Substitutions in a minibinder against a DUF4258 protein

The target is a DUF4258 domain-containing protein from the TACK group.

Target sequence: MLKYTKHGKRRAVERGISEDMILEAILEPTYAYYDLSTGATVVFKKLDEKHLLVVYSREEDEVKVITTFITSVAQELIDRKLKSSVWVRVK

Starting binder sequence: MTIEEAVEIMDRLFKIVAEKPNIDLDKTEKEMKSYFENLIKELSKDHPKEEIEGISDFLMSQISIFFSYLKRKRKQ

Co-folded model of the target and the binder:
Amino acid sequence: MLKYTKHGKRRAVERGISEDMILEAILEPTYAYYDLSTGATVVFKKLDEKHLLVVYSREEDEVKVITTFITSVAQELIDRKLKSSVWVRVK
Amino acid sequence: MTIEEAVEIMDRLFKIVAEKPNIDLDKTEKEMKSYFENLIKELSKDHPKEEIEGISDFLMSQISIFFSYLKRKRKQ
């Protein structure tokens, strides 16, 4: 069951990112990380030459989507966060 | 300035804030968001607009979540 922050919902609609795309990324991510500084989960789903990025948290019994966007710099972001030990690989 | 440099600065600031138990979290969050709004202007000089919009949202959301998370950890 997905909930959204107000900002996250607006951004998903603006960017044409459907709930189905978000669910697929959460359930079957290409990469998944836990962010130690925020307690949120960050997943990436490969889309041809880019990745869908979803930041979400588990609150109560629900998944709350915080932000989502498509990016071409997924590997650079991942490399930086792993190097700094802020992200821990989940998958 | 690069995206990696902006992310590194943010993570370093998060560590500093986490190590200061008596800091005013609401004021610090506001100041950090203002600081990163200016950094994003620098990023926009060297990156496509679409990429900047996503990275800006990412950075600002990270700040919001970090302070929310830290507040929760410091309360019962």

All structures and binding changes here are computed predictions, unconfirmed by measurement.

Problem. Binder N38, in helix 2, makes no stable contact with the target. Does N38→G affect binding?

Solution. It seems to: predicted binding improves, and this variant becomes the incumbent, the best design so far and the base for further substitutions. G38 has no stable contact either, and binder E51 loses a hydrogen bond to target T71, so the contacts do not explain the gain.

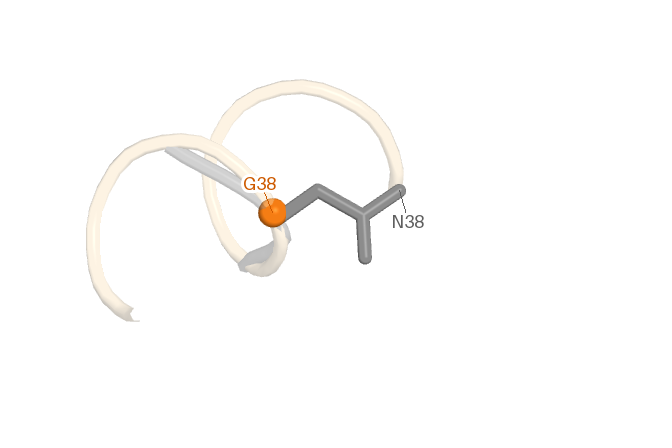
N38→G, with the old side chain gray and the new one orange; target residues, blue in close-ups, are too distant to appear here. Dashes in these pictures mark polar contacts in a single prediction; the text goes by what most predictions agree on, which may be fewer bonds.

Problem. Binder F14, in helix 1, only grazes target S37. Is the F14→H variant worse at binding than the incumbent?

Solution. Yes, it is predicted to be far worse, with no reliable bound arrangement. So slight a contact hardly explains this; perhaps phenylalanine supports the binder's own hydrophobic core better than the more polar histidine. F14 stays.

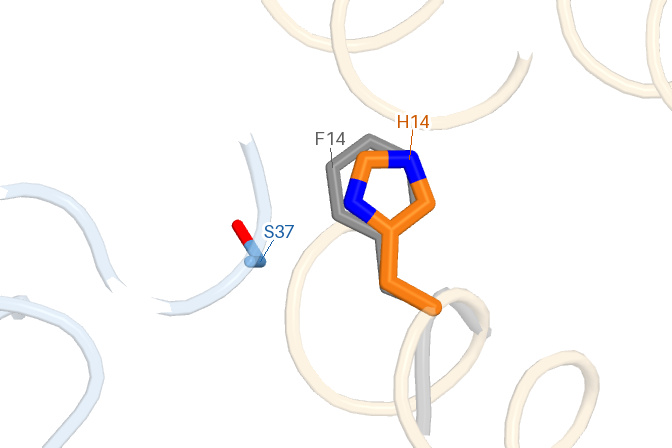
F14→H beside target S37, with the variant overlaid on the incumbent's pose.

Problem. Binder F66, in helix 3, rests against S37 in a target loop. Following F66→N, how does binding compare with the incumbent's?

Solution. Computed binding is much worse, and the binder cannot be placed with confidence. Small, polar asparagine probably cannot replace the broad surface that the ring offers the loop. F66 stays.

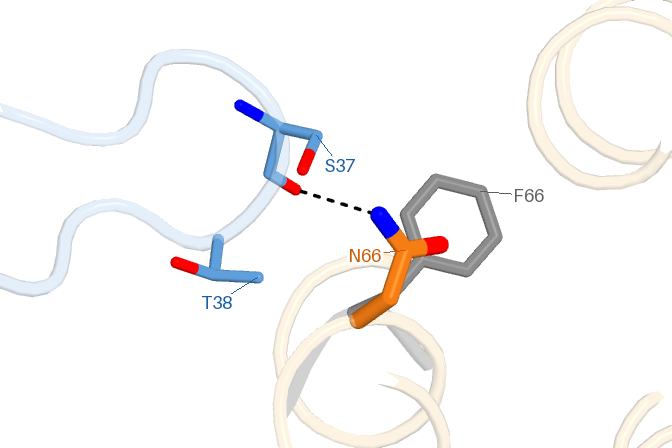
F66→N near target S37 and T38.

Problem. Binder I65, in helix 3, lies against target T38 and I66. Would I65→L hurt how the binder sticks?

Solution. No, it is actually predicted to help, and L65 joins G38 in the incumbent. Leucine touches the same target residues. It has isoleucine's size but branches farther from the backbone, which may improve the fit or steady the helix.

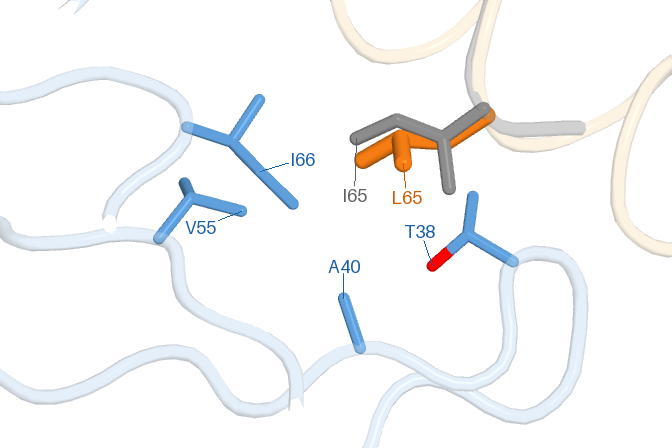
I65→L among target T38, A40, V55 and I66.

Problem. Binder I55, in helix 3, contacts F69 on a target strand. What happens to binding if we go with I55→M?

Solution. Predicted binding improves greatly, and M55 is carried forward. It still meets target F69. Elsewhere, binder H47 gains a contact with target V73 as binder I3 loses one, binder E50 forms a salt bridge with target K50, and binder E51 regains its hydrogen bond to target T71. Flexible methionine may mould to the aromatic ring and let its neighbours settle against the target.

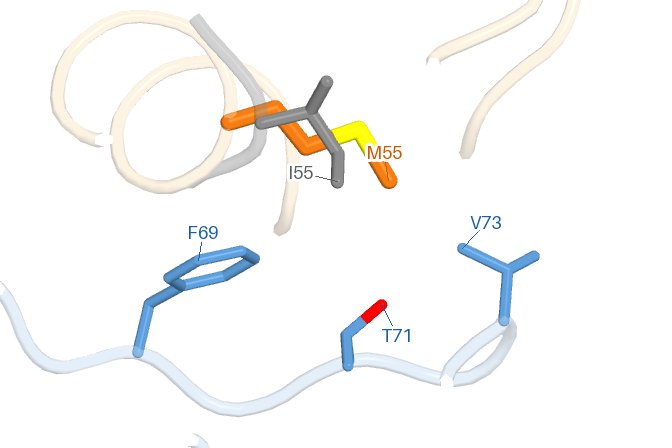
I55→M with target F69, T71 and V73.

Problem. Binder E50, in helix 3, now pairs with target K50. Can you tell me whether the E50→G variant binds less or more avidly than the incumbent?

Solution. Far less avidly, by prediction, so E50 stays. Glycine makes no lasting contact, and packing is lost between binder E8 and target R80 and between binder E51 and target S72. Removing the charge pair is the likely cost.

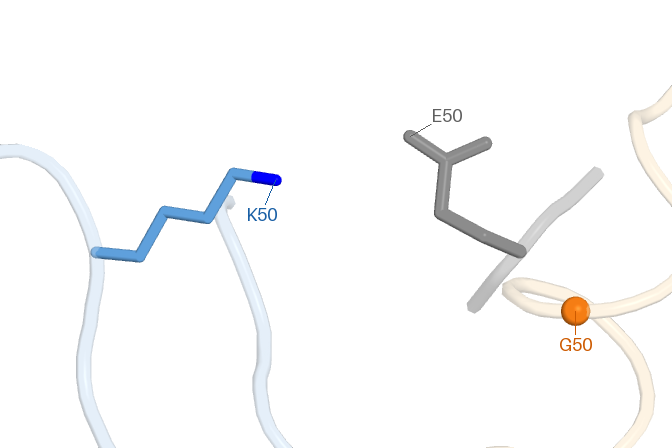
E50→G opposite target K50.

Problem. Binder Y69, in helix 3, covers target S37, T38 and G39. Tell me whether Y69→K affects binding.

Solution. It seems to: modelled binding weakens sharply, and Y69 is kept. Lysine hydrogen-bonds to the backbone of target L36 but retains only T38 of the old partners. Binder E8 and H47 lose packing, and binder E50 its salt bridge. A flat ring probably covers this loop better than a slender, charged chain.

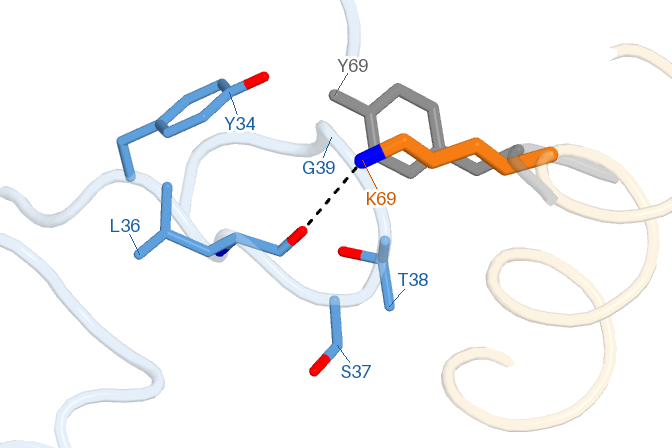
Y69→K beside target L36, S37, T38 and G39.

Problem. Binder G54, in helix 3, lightly brushes target R15, T67 and F69. Does the G54→N variant bind worse than the incumbent?

Solution. Yes, much worse in the prediction, so G54 remains. Yet asparagine touches target F69 and hydrogen-bonds to target R15 and the I70 backbone, while binder D57 reaches target H7. Against that, binder E8 and H47 lose packing and binder E50 loses its salt bridge. A side chain here may push the helix out of its close seat, at a cost the new bonds cannot repay.

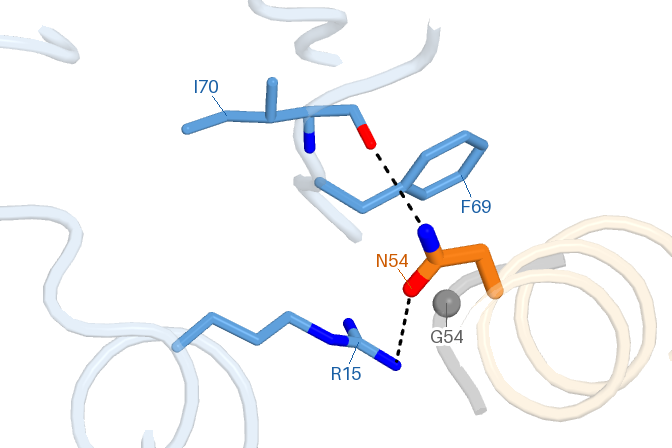
G54→N with target R15, F69 and I70.

Problem. Binder E8, in helix 1, leans on target R80 and forms a salt bridge with it. After E8→K, how does the binder compare with the incumbent?

Solution. It is expected to bind far worse, and E8 stays. Lysine still lies against R80, so repulsion likely replaces attraction. Binder V7 gains contact with that arginine, but binder H47, E50 and E51 all lose interactions.

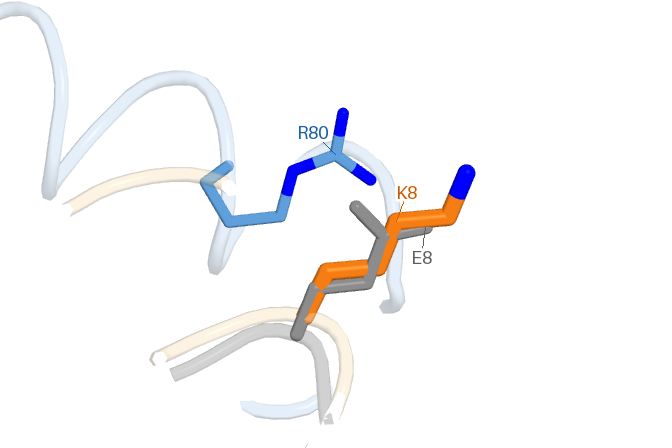
E8→K next to target R80.

Problem. Binder D57, in helix 3, forms salt bridges with target R11 and R15 and rests against the latter. Would D57→S hurt binding?

Solution. Yes, it is predicted to hurt badly, and no trustworthy complex emerges. Neutral serine presumably cannot balance the neighbouring positive charges as aspartate does. D57 is retained.

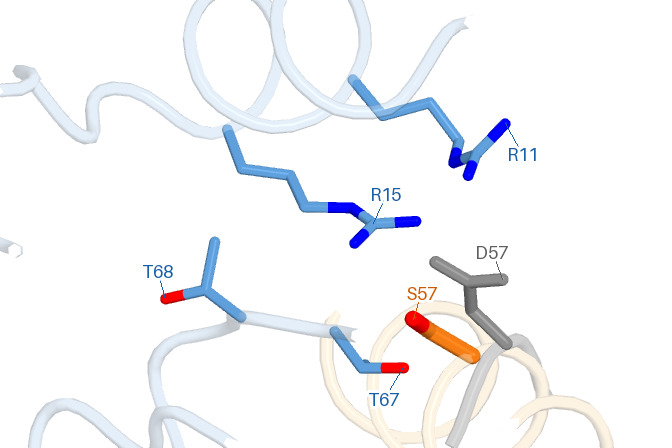
D57→S near target R11, R15, T67 and T68, with the variant overlaid on the incumbent's pose.

Problem. Binder E51, in helix 3, nestles against target T71 and S72, hydrogen-bonding to both and to the S72 backbone. What happens to binding with E51→T?

Solution. Computed binding gets much weaker, so E51 stays. The binder adopts a different pose, with T51 against target V88. Short, neutral threonine probably cannot reproduce the hydrogen bonds that help locate the helix.

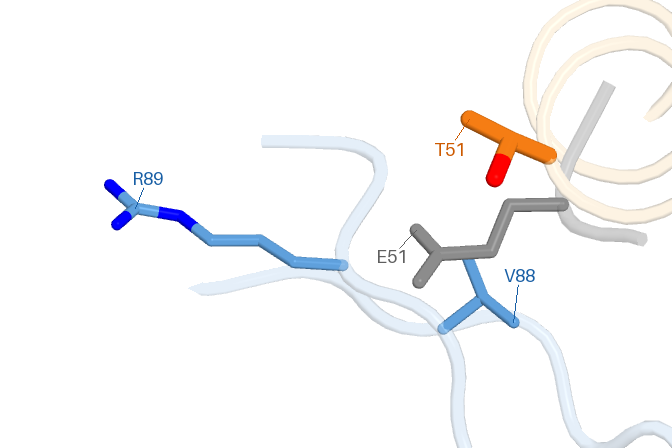
E51→T near target V88 and R89, with the incumbent overlaid on the variant's pose.

Problem. Binder Q62, in helix 3, hydrogen-bonds to target D35. Would you say the Q62→Y variant binds less or more avidly than the incumbent?

Solution. Much less avidly, the prediction says, and its position on the target is uncertain. The bulky ring may crowd a site where glutamine's amide fits and donates a hydrogen bond. Q62 remains.

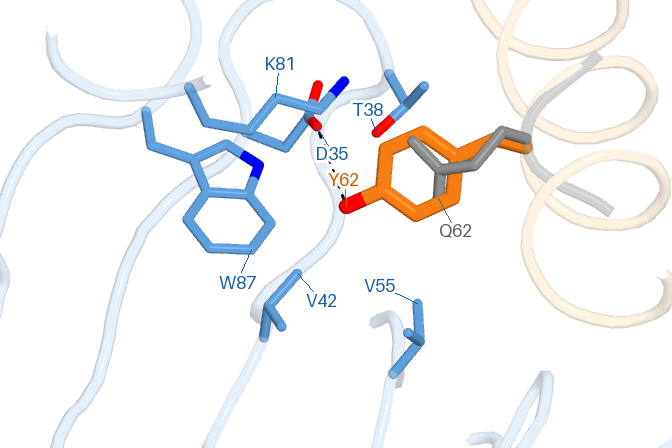
Q62→Y among target D35, T38, V55, K81 and W87.

Problem. Binder F58, in helix 3, sits on a hydrophobic patch of target L53, V55, F69 and L77. Does F58→M change binding?

Solution. It appears to: predicted binding falls steeply, and F58 is kept. Methionine holds target F69 and L77 but loses L53 and V55. Binder K15 gains a hydrogen bond to the backbone of target S84, while binder H47, E50 and E51 lose interactions. Hydrophobicity alone seems insufficient without the ring's breadth.

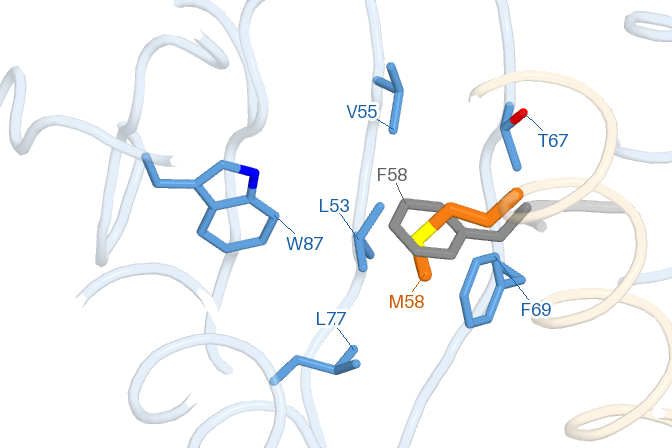
F58→M with target L53, V55, F69, L77 and W87.

Problem. Return to binder E50 and its salt bridge with target K50. Is the E50→N variant worse at binding than the incumbent?

Solution. Yes, far worse as modelled, so E50 stays. Asparagine finds no stable partner, and binder E8, H47 and E51 lose packing. Since glycine and a polar amide both fall short, glutamate's charge and reach probably matter.

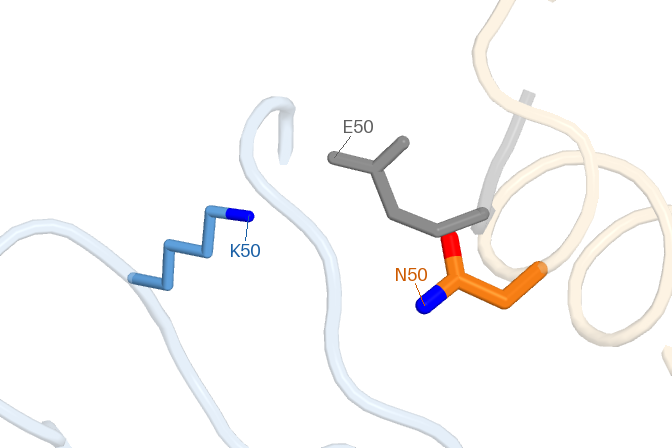
E50→N opposite target K50.

Problem. Consider again binder G54, which skims target R15, T67 and F69. Following G54→V, how does binding compare with the incumbent's?

Solution. It is predicted to be much worse, with no dependable placement of the binder. Polar asparagine and nonpolar valine both fare poorly, suggesting a shortage of room. G54 is retained.

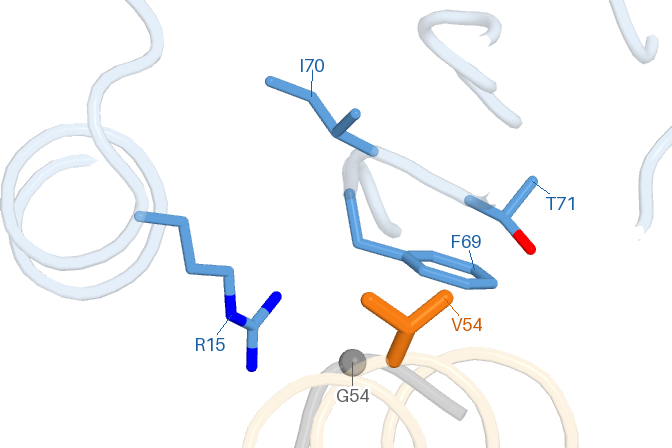
G54→V near target R15, F69, I70 and T71, with the variant overlaid on the incumbent's pose.

Problem. Binder E51 hydrogen-bonds to target T71 and S72. Would E51→Q hurt how the binder sticks?

Solution. Yes, it is predicted to hurt severely, leaving no convincing bound structure, so E51 stays. Glutamine keeps the length but drops the charge and swaps an acceptor oxygen for a donor group. Together with the threonine result, this suggests that the site needs the carboxylate itself.

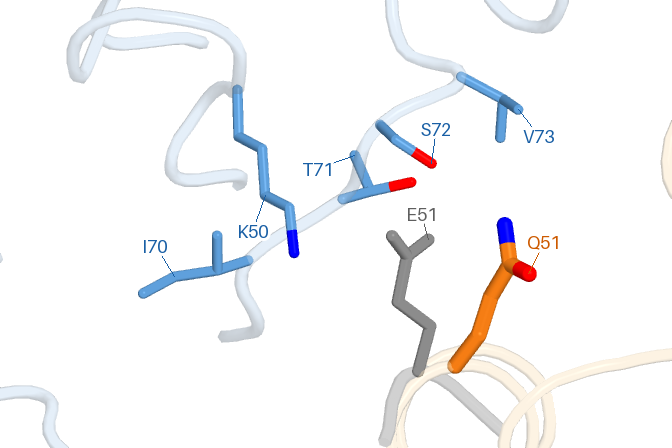
E51→Q near target K50, T71, S72 and V73, with the variant overlaid on the incumbent's pose.

The best design overall carries N38→G, I65→L and I55→M. It is predicted to bind far better than the starting design, with a confidently modelled interface.

Final binder sequence: MTIEEAVEIMDRLFKIVAEKPNIDLDKTEKEMKSYFEGLIKELSKDHPKEEIEGMSDFLMSQISLFFSYLKRKRKQ

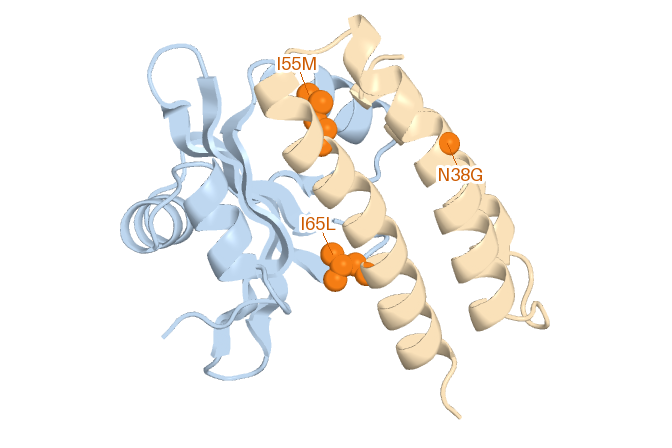
The final complex, with the target pale blue, the binder pale orange and the side chains that differ from the start as orange spheres.

The predictions favor a binder whose helix 3 carries most of the interface. They favor a broad aromatic ring at binder 58 for the hydrophobic patch, methionine at 55 against target F69, and leucine at 65 against target T38 and I66. The aromatic binder residues F66 and Y69 suit the loop around target S37, and glycine at binder 54 seems to allow a close approach. Binder F14 and G38 are also favored, for reasons the contacts leave open.

Around this packing, the predictions favor closely matched polar partners: acidic binder E8, E50 and D57 facing target R80, K50 and the R11 and R15 pair, respectively; the carboxylate of binder E51 at target T71 and S72; and the amide of binder Q62 at target D35. They argue against neutralizing or reversing those charges, replacing the aromatic rings with smaller or slimmer side chains, and adding bulk at binder 54 or 62, even when a substitution brings new hydrogen bonds.